# Tuning a minibinder against a COQ10 START domain

The target is a Coenzyme Q-binding protein COQ10 START domain-containing protein, possibly just one domain of it.

Target sequence: MKLESPKISVSKSPESVFDFLTDVKNFESLMPENISKFEVLNEDTFVFALKGMPEIILKKKEVVPPNKIVLGAAGGKIDFSLIGNITKIDETSCEVQLEFSGDFNPMMAMMIKGPISKFIETLATSIPKVI

Starting binder, 83 residues: PSSPERSDAVQVQLFFLGLPLLSLADEEDPEEVERKAREIFDRMLRESDFSPEARREVIEAFEGMLRGVLEEIRRRRAEEQNQ

This is the structural model for those sequences.
């Protein structure tokens, strides 16, 4: 399964957006308002959760400066990737699109598609608001 | 309209619920899957402050997700017996 956020224009250089997204602590400001836990475990790894829910751990796995950042699920049974794609518009602006990629059963993937799409949309639309 | 925004809030909650449910699909015992899934869901309801309408929406979504997971487990077991 692969899902894409809307494409979001950002009035910052590709390098600025790349630097922002590769600093994992910055994901706290991108999260939905109601998260109850966000913790940086090391320079590549963070954990987040809603109150009373199982934790999700993401680890920075790959970067291709300034165009791509790959975070992978870590520490659990869930296997997925969250990918940031950055495309240059000009020297002072770029386009960002987030992807969610996971190998799920097709029927179950259909049931979670809406929730996943909304989560990555929330992250993506928050970037220009906080950067 | 604000109604889509309310449904959007439920969708975010369901992201944090749905991912653990997907991981349970690898369990062989559908009764154990249902028990674990309902335990997680009941905790979410206790810890969340939903409006009555949002609460109903999230319950309906959970029951649909759980039904889908259980049906997939049963389908997979039937295929294994159906050589």
């Amino acid at each position: 399964m692969k899902l894409e956020s809307p494409k979001i224009s950002v009035s910052k250089s590709p390098e600025s957006v790349f630097d922002f997204l590769t600093d994992v602590k910055n994901f706290e400001s991108l999260m939905p308002e109601n998260i109850s836990k966000f913790e940086v475990l090391n320079e590549d790894t963070f954990v987040f959760a809603l109150k009373g829910m199982p934790e999700i751990i993401l680890k920075k796995k790959e970067v291709v400066p300034p165009n791509k950042i790959v975070l992978g699920a870590a520490g659990g049974k869930i296997d997925f990737s969250l990918i940031g794609n950055i495309t240059k518009i000009d020297e002072t602006s770029c386009e960002v699109q987030l992807e969610f990629s996971g190998d799920f059963n097709p029927m179950m993937a259909m049931m979670i598609k809406g929730p996943i799409s909304k989560f990555i949309e929330t992250l993506a639309t928050s970037i220009p608001k906080v950067i | 309209p604000s109604s889509p925004e309310r449904s959007d809030a439920v969708q975010v909650q369901l992201f944090f619920l749905g991912l653990p449910l997907l991981s349970l699909a690898d369990e062989e015992d559908p009764e154990e899957v249902e028990r674990k899934a309902r335990e997680i869901f009941d905790r979410m309801l206790r810890e969340s402050d939903f409006s009555p309408e949002a609460r109903r929406e999230v319950i309906e979504a959970f029951e649909g997700m759980l039904r889908g997971v259980l049906e997939e487990i049963r389908r997979r077991r039937a295929e294994e017996q159906n050589q």

The site is largely hydrophobic, spanning the target's helical residues Met107 to Thr122, strand residues including Phe48 and Ile56, and loops including Leu50 to Pro54. Binder helix 1 makes most of the starting contacts, flanked by helices 2 and 3. All structures and effects here are computed, not measured, so real binding could differ.

Each variant carries mutations in the binder and is compared with the parent, the best design so far.

## 1. F15L and M65F

What happens with a smaller side chain in helix 1 and an aromatic one in helix 3?

Prediction: The pair is expected to reduce affinity greatly. Phe15 packs against target Ile56, Pro115, Ile116 and Phe119, whereas Met65 only grazes the site. The variant has no reliable pose. Leucine may underfill the space, but either mutation could be responsible.

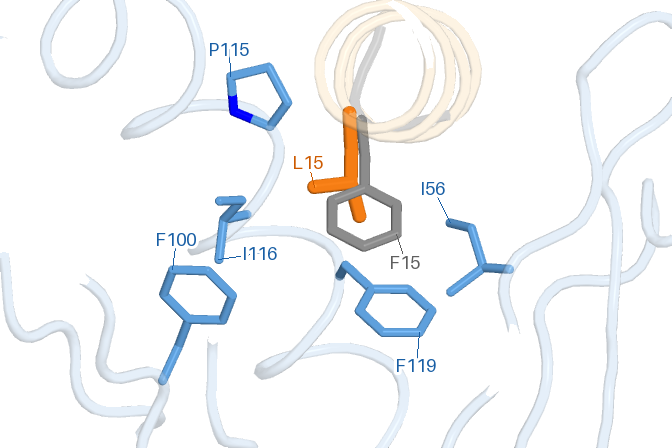
F15L near target Ile56, Pro115, Ile116 and Phe119, with the old side chain gray, the new one orange and target residues blue. Each close-up shows one of several predicted models, with close polar atoms joined by dashes; the description keeps to bonds found in a majority of the models.

## 2. L14I and M44I

How does isoleucine fare in helices 1 and 2?

Prediction: Affinity is expected to fall. In the parent, Leu14 rests on target Pro115 and Met44 on target Met53; the variant's placement is uncertain. Isoleucine branches near the backbone, which may suit either helix poorly.

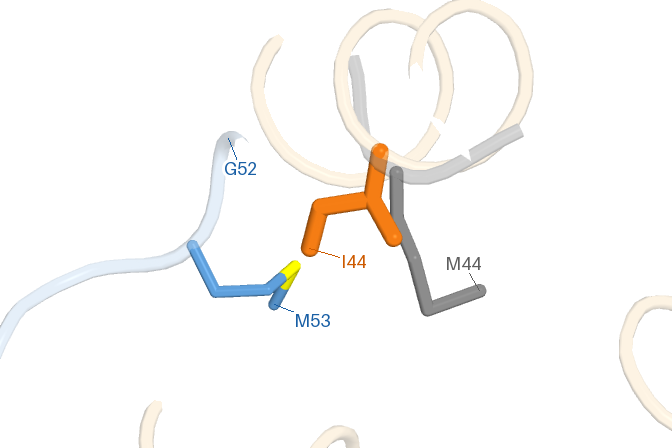
M44I, overlaid on the parent's pose, beside target Gly52 and Met53.

## 3. L14Y and L22Y

What if two helix 1 leucines become tyrosines?

Prediction: A large reduction in affinity is expected. Leu14 covers target Pro115, and Leu22 sits against target Phe104, Met108 and Ile112. No convincing complex emerges, perhaps because bulky, hydroxyl-tipped rings fit these nonpolar surfaces badly.

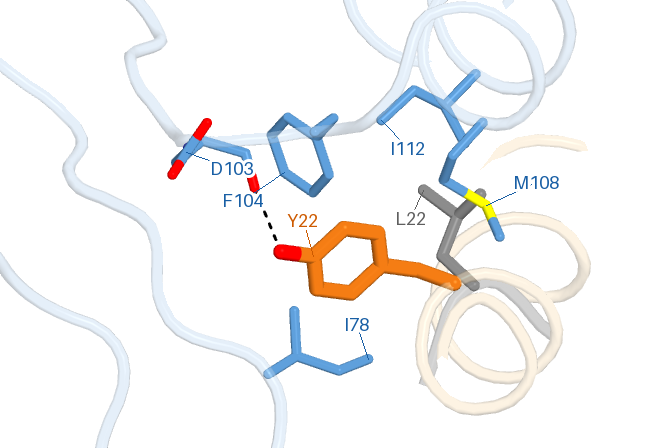
L22Y near target Phe104, Met108 and Ile112.

## 4. L17S and G68A

What follows from serine in helix 1 and an added methyl group in helix 3?

Prediction: Together they are expected to reduce affinity sharply. Leu17 meets target Met53, while Gly68 only brushes target Met107 and Met111. The variant cannot be placed reliably. Losing leucine's hydrophobic bulk is a plausible, though untested, cause.

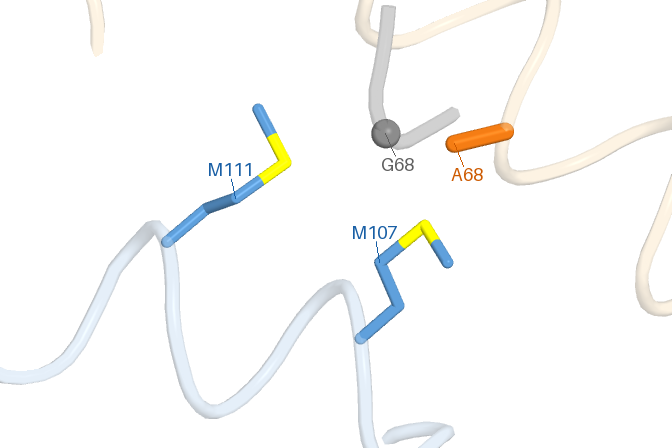
G68A beside target Met107 and Met111.

## 5. M44A

What does shortening this helix 2 side chain do?

Prediction: It is expected to enhance affinity, and this variant becomes the parent. Ala44 keeps the contact with target Met53. Binder Gln13 now reaches Met53 too, Phe16 gains target Ile35, and Ser48 hydrogen-bonds to the backbone of target Lys51, although Arg43 stops packing on target Gly52. The smaller residue may let the target loop settle closer.

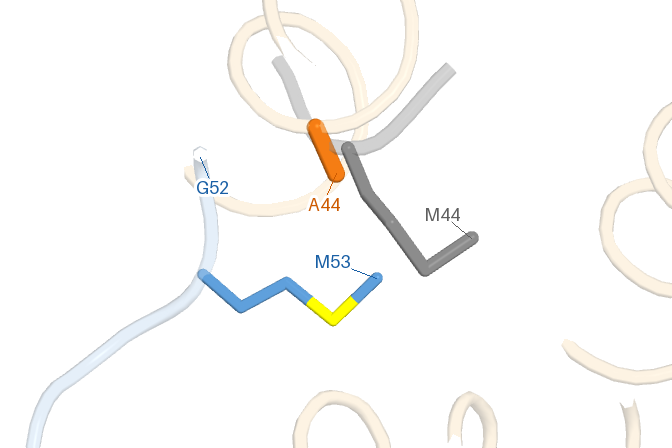
M44A beside target Gly52 and Met53.

## 6. L22M and M65L

Can leucine and methionine trade places between helices 1 and 3?

Prediction: The exchange is expected to reduce affinity considerably. Leu22 packs against target Phe104, Met108 and Ile112, while Met65 skims target Met111. With no dependable pose for the variant, the contacts cannot explain why such mild changes cost so much.

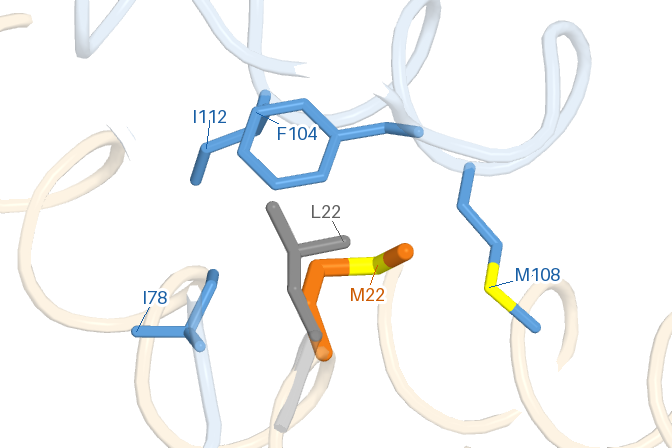
L22M, overlaid on the parent's pose, near target Phe104, Met108 and Ile112.

## 7. Q11M and E27D

What about methionine in helix 1 and a shorter acid in the following loop?

Prediction: Expected affinity drops steeply. Gln11 lies against target Pro115 and Lys118, and Glu27 forms a salt bridge with target Lys77. The variant's position is unresolved. Aspartate may fall short of the lysine, or methionine may suit a partly polar edge less well.

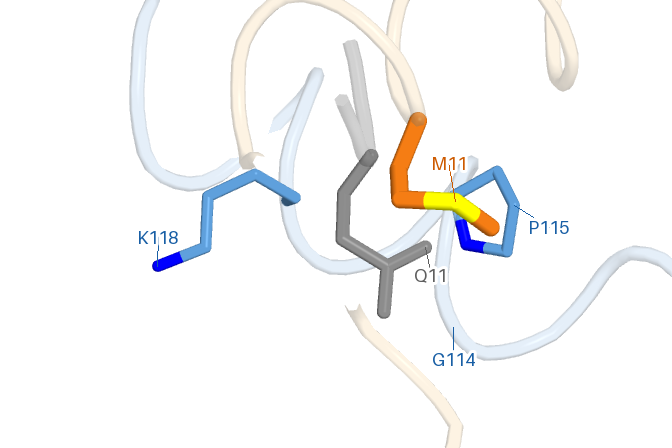
Q11M, overlaid on the parent's pose, near target Gly114, Pro115 and Lys118.

## 8. A44L and E72A

How does the binder respond to more bulk in helix 2 and less in helix 3?

Prediction: These mutations are expected to reduce affinity greatly. Ala44 touches target Met53, while Glu72 hydrogen-bonds to target Asn105 and lies on Met108. No reliable pose remains. Crowding at position 44 would fit the earlier results, but removing the glutamate could also matter.

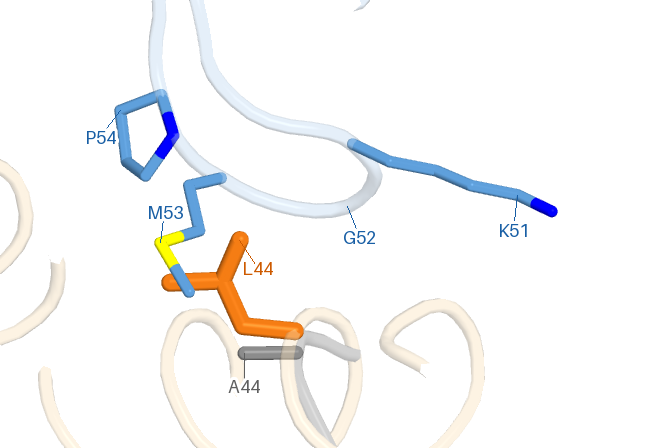
A44L, overlaid on the parent's pose, beside target Lys51 to Pro54.

## 9. F15W

What does a larger ring in helix 1 do?

Prediction: This mutation alone is expected to reduce affinity sharply. Phe15 fits among target Ile56, Pro115, Ile116 and Phe119, but the tryptophan variant finds no convincing placement. Its double ring probably exceeds the available space.

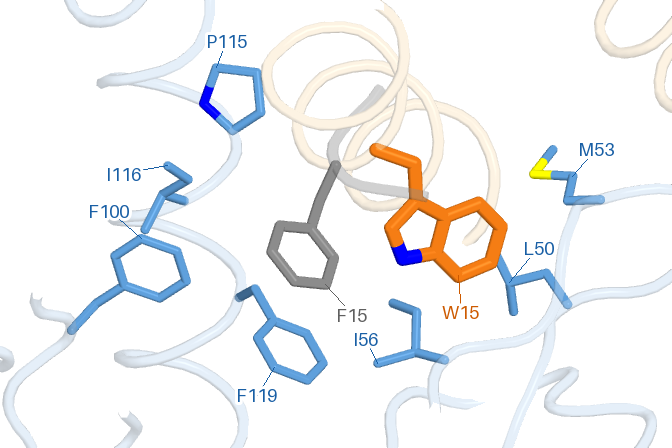
F15W, overlaid on the parent's pose, among target Ile56, Pro115, Ile116 and Phe119.

## 10. L19H and G64S

What comes of adding polar side chains to helices 1 and 3?

Prediction: A large loss of affinity is expected. Leu19 contacts target Ile56, Ile78 and Phe80, while Gly64 scarcely meets target Met111. The variant's pose is uncertain. Burying histidine among hydrophobic residues could be costly, though serine's effect is not separated.

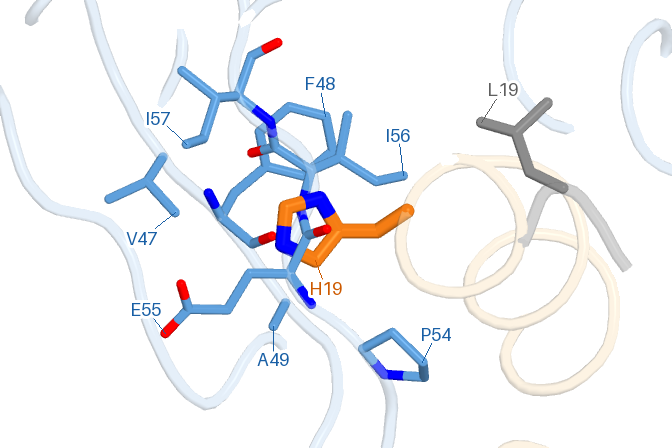
L19H, overlaid on the parent's pose, near target Phe48, Pro54 and Ile56.

## 11. F16L

Can leucine stand in for this helix 1 phenylalanine?

Prediction: The substitution is expected to reduce affinity greatly. Phe16 spans target Ile35, Phe48, Ala49, Leu50, Met53, Ile56 and Phe119. Leucine yields no dependable complex, suggesting that this pocket needs the ring's size and flat shape.

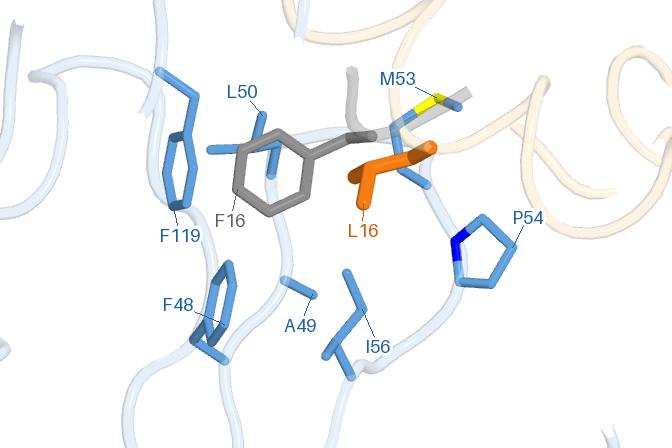
F16L among target Phe48, Leu50, Ile56 and Phe119.

## 12. Q13N and L14V

What if two neighbours in helix 1 each lose a carbon?

Prediction: Affinity is expected to fall steeply. Gln13 rests on target Met53 and Leu14 on target Pro115; the variant cannot be positioned reliably. Both replacements are shorter and favor helices less, so either could contribute.

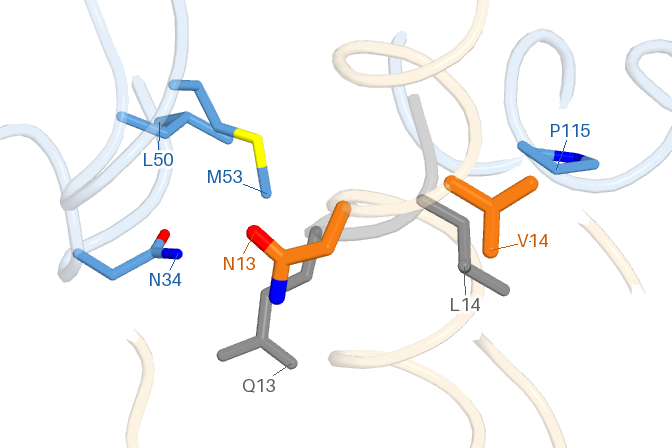
Q13N and L14V near target Leu50, Met53 and Pro115.

## 13. V12I and S48N

What results from slightly larger residues in helix 1 and the loop after helix 2?

Prediction: The pair is expected to enhance affinity and is carried forward. Ile12 keeps valine's contact with target Pro32 and adds Lys118 and Phe119, while Asn48 preserves the hydrogen bond to target Lys51's backbone. Binder Arg43 and Glu47 gain packing on target Gly52 and Lys51, although Leu19 and Glu72 lose some elsewhere. Better filling at position 12 is plausible, but neither mutation is tested alone.

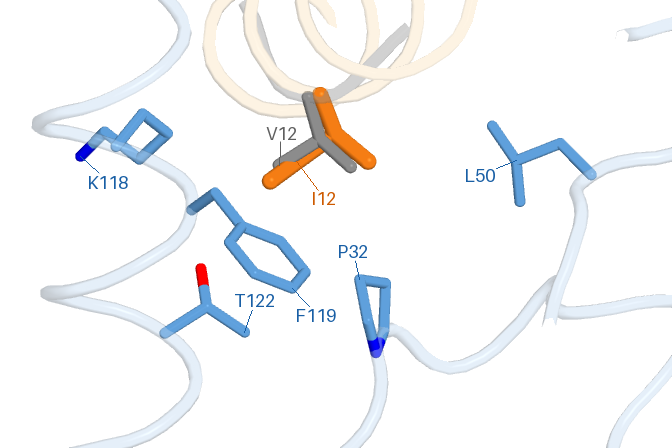
V12I near target Pro32, Lys118 and Phe119.

## 14. I12L and G68V

How do leucine in helix 1 and valine in helix 3 fare?

Prediction: Enhanced affinity is expected, making this the new parent. Leu12 retains the contacts with target Pro32, Lys118 and Phe119. Val68 packs against target Met107, Met108 and Met111, which glycine only grazes. Covering these methionines may help, as may leucine's preference for helices.

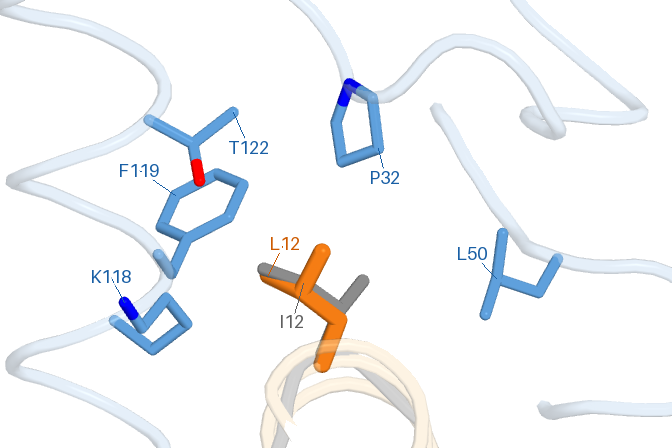
I12L near target Pro32, Lys118 and Phe119.

## 15. A9L and Q13N

What happens when one helix 1 residue grows and another shrinks?

Prediction: The combination is expected to reduce affinity considerably. Ala9 has no steady target contact, and Leu9 only brushes target Asn34. Asn13 still meets target Met53. Binder Leu19 gains target Ile78, while Asp26 loses its packing on target Lys77. These small shifts do not explain the drop, though Q13N also appears in variant 12.

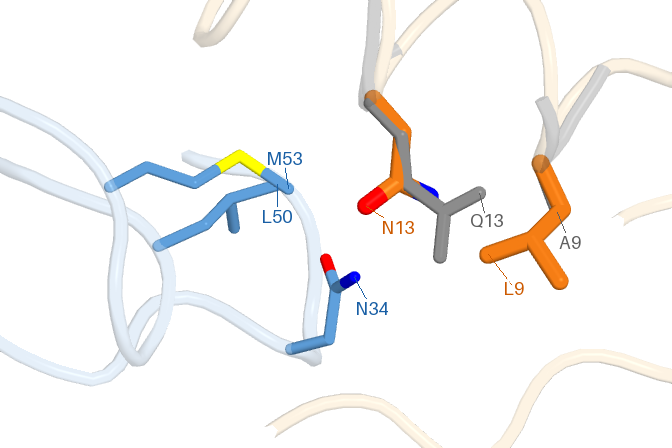
Q13N and A9L near target Asn34, Leu50 and Met53.

## 16. F15I and E47S

What follows from isoleucine in helix 1 and serine in helix 2?

Prediction: Expected affinity is greatly reduced. Phe15 packs against target Ile56, Pro115, Ile116 and Phe119, and Glu47 against target Lys51 and Gly52. The variant has no reliable pose. Both mutations could leave gaps, and every variant replacing Phe15 fares poorly.

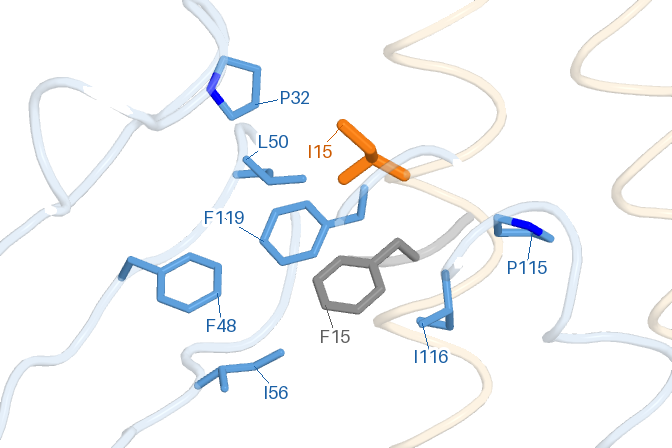
F15I among target Ile56, Pro115, Ile116 and Phe119.

## What the target favors

The best design is variant 14, carrying V12L, M44A, S48N and G68V relative to the start. It is expected to enhance affinity greatly over that design, and its modelled interface is confident.

Final sequence: PSSPERSDAVQLQLFFLGLPLLSLADEEDPEEVERKAREIFDRALRENDFSPEARREVIEAFEGMLRVVLEEIRRRRAEEQNQ

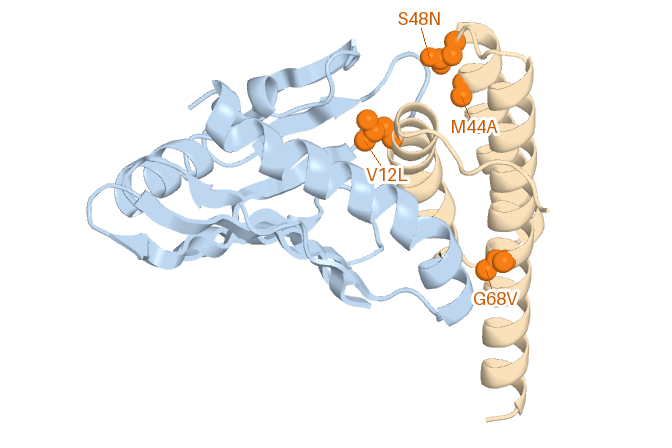
The final complex, with the target pale blue, the binder pale orange and side chains that differ from the start as orange spheres.

The predictions favor a hydrophobic helix 1 face built around binder Phe15 and Phe16, which meet target Ile56 and Phe119. Single mutations argue against tryptophan at 15 and leucine at 16. They also favor small Ala44 over methionine beside the target's Gly52 and Met53.

Evidence from paired mutations is less direct. It favors leucine at binder position 12 against target Pro32 and Phe119, valine at 68 against the target's methionine patch, and leucines at 14, 19 and 22 on nonpolar surfaces. At the edges, the best model has binder Asp8 salt-bridged to target Lys118, with Asp26 and Asn48 hydrogen-bonded to the target backbone. The predictions discourage bulk at 44, asparagine at 13, polar replacements for the helix 1 leucines, and assuming that similar hydrophobic side chains are interchangeable.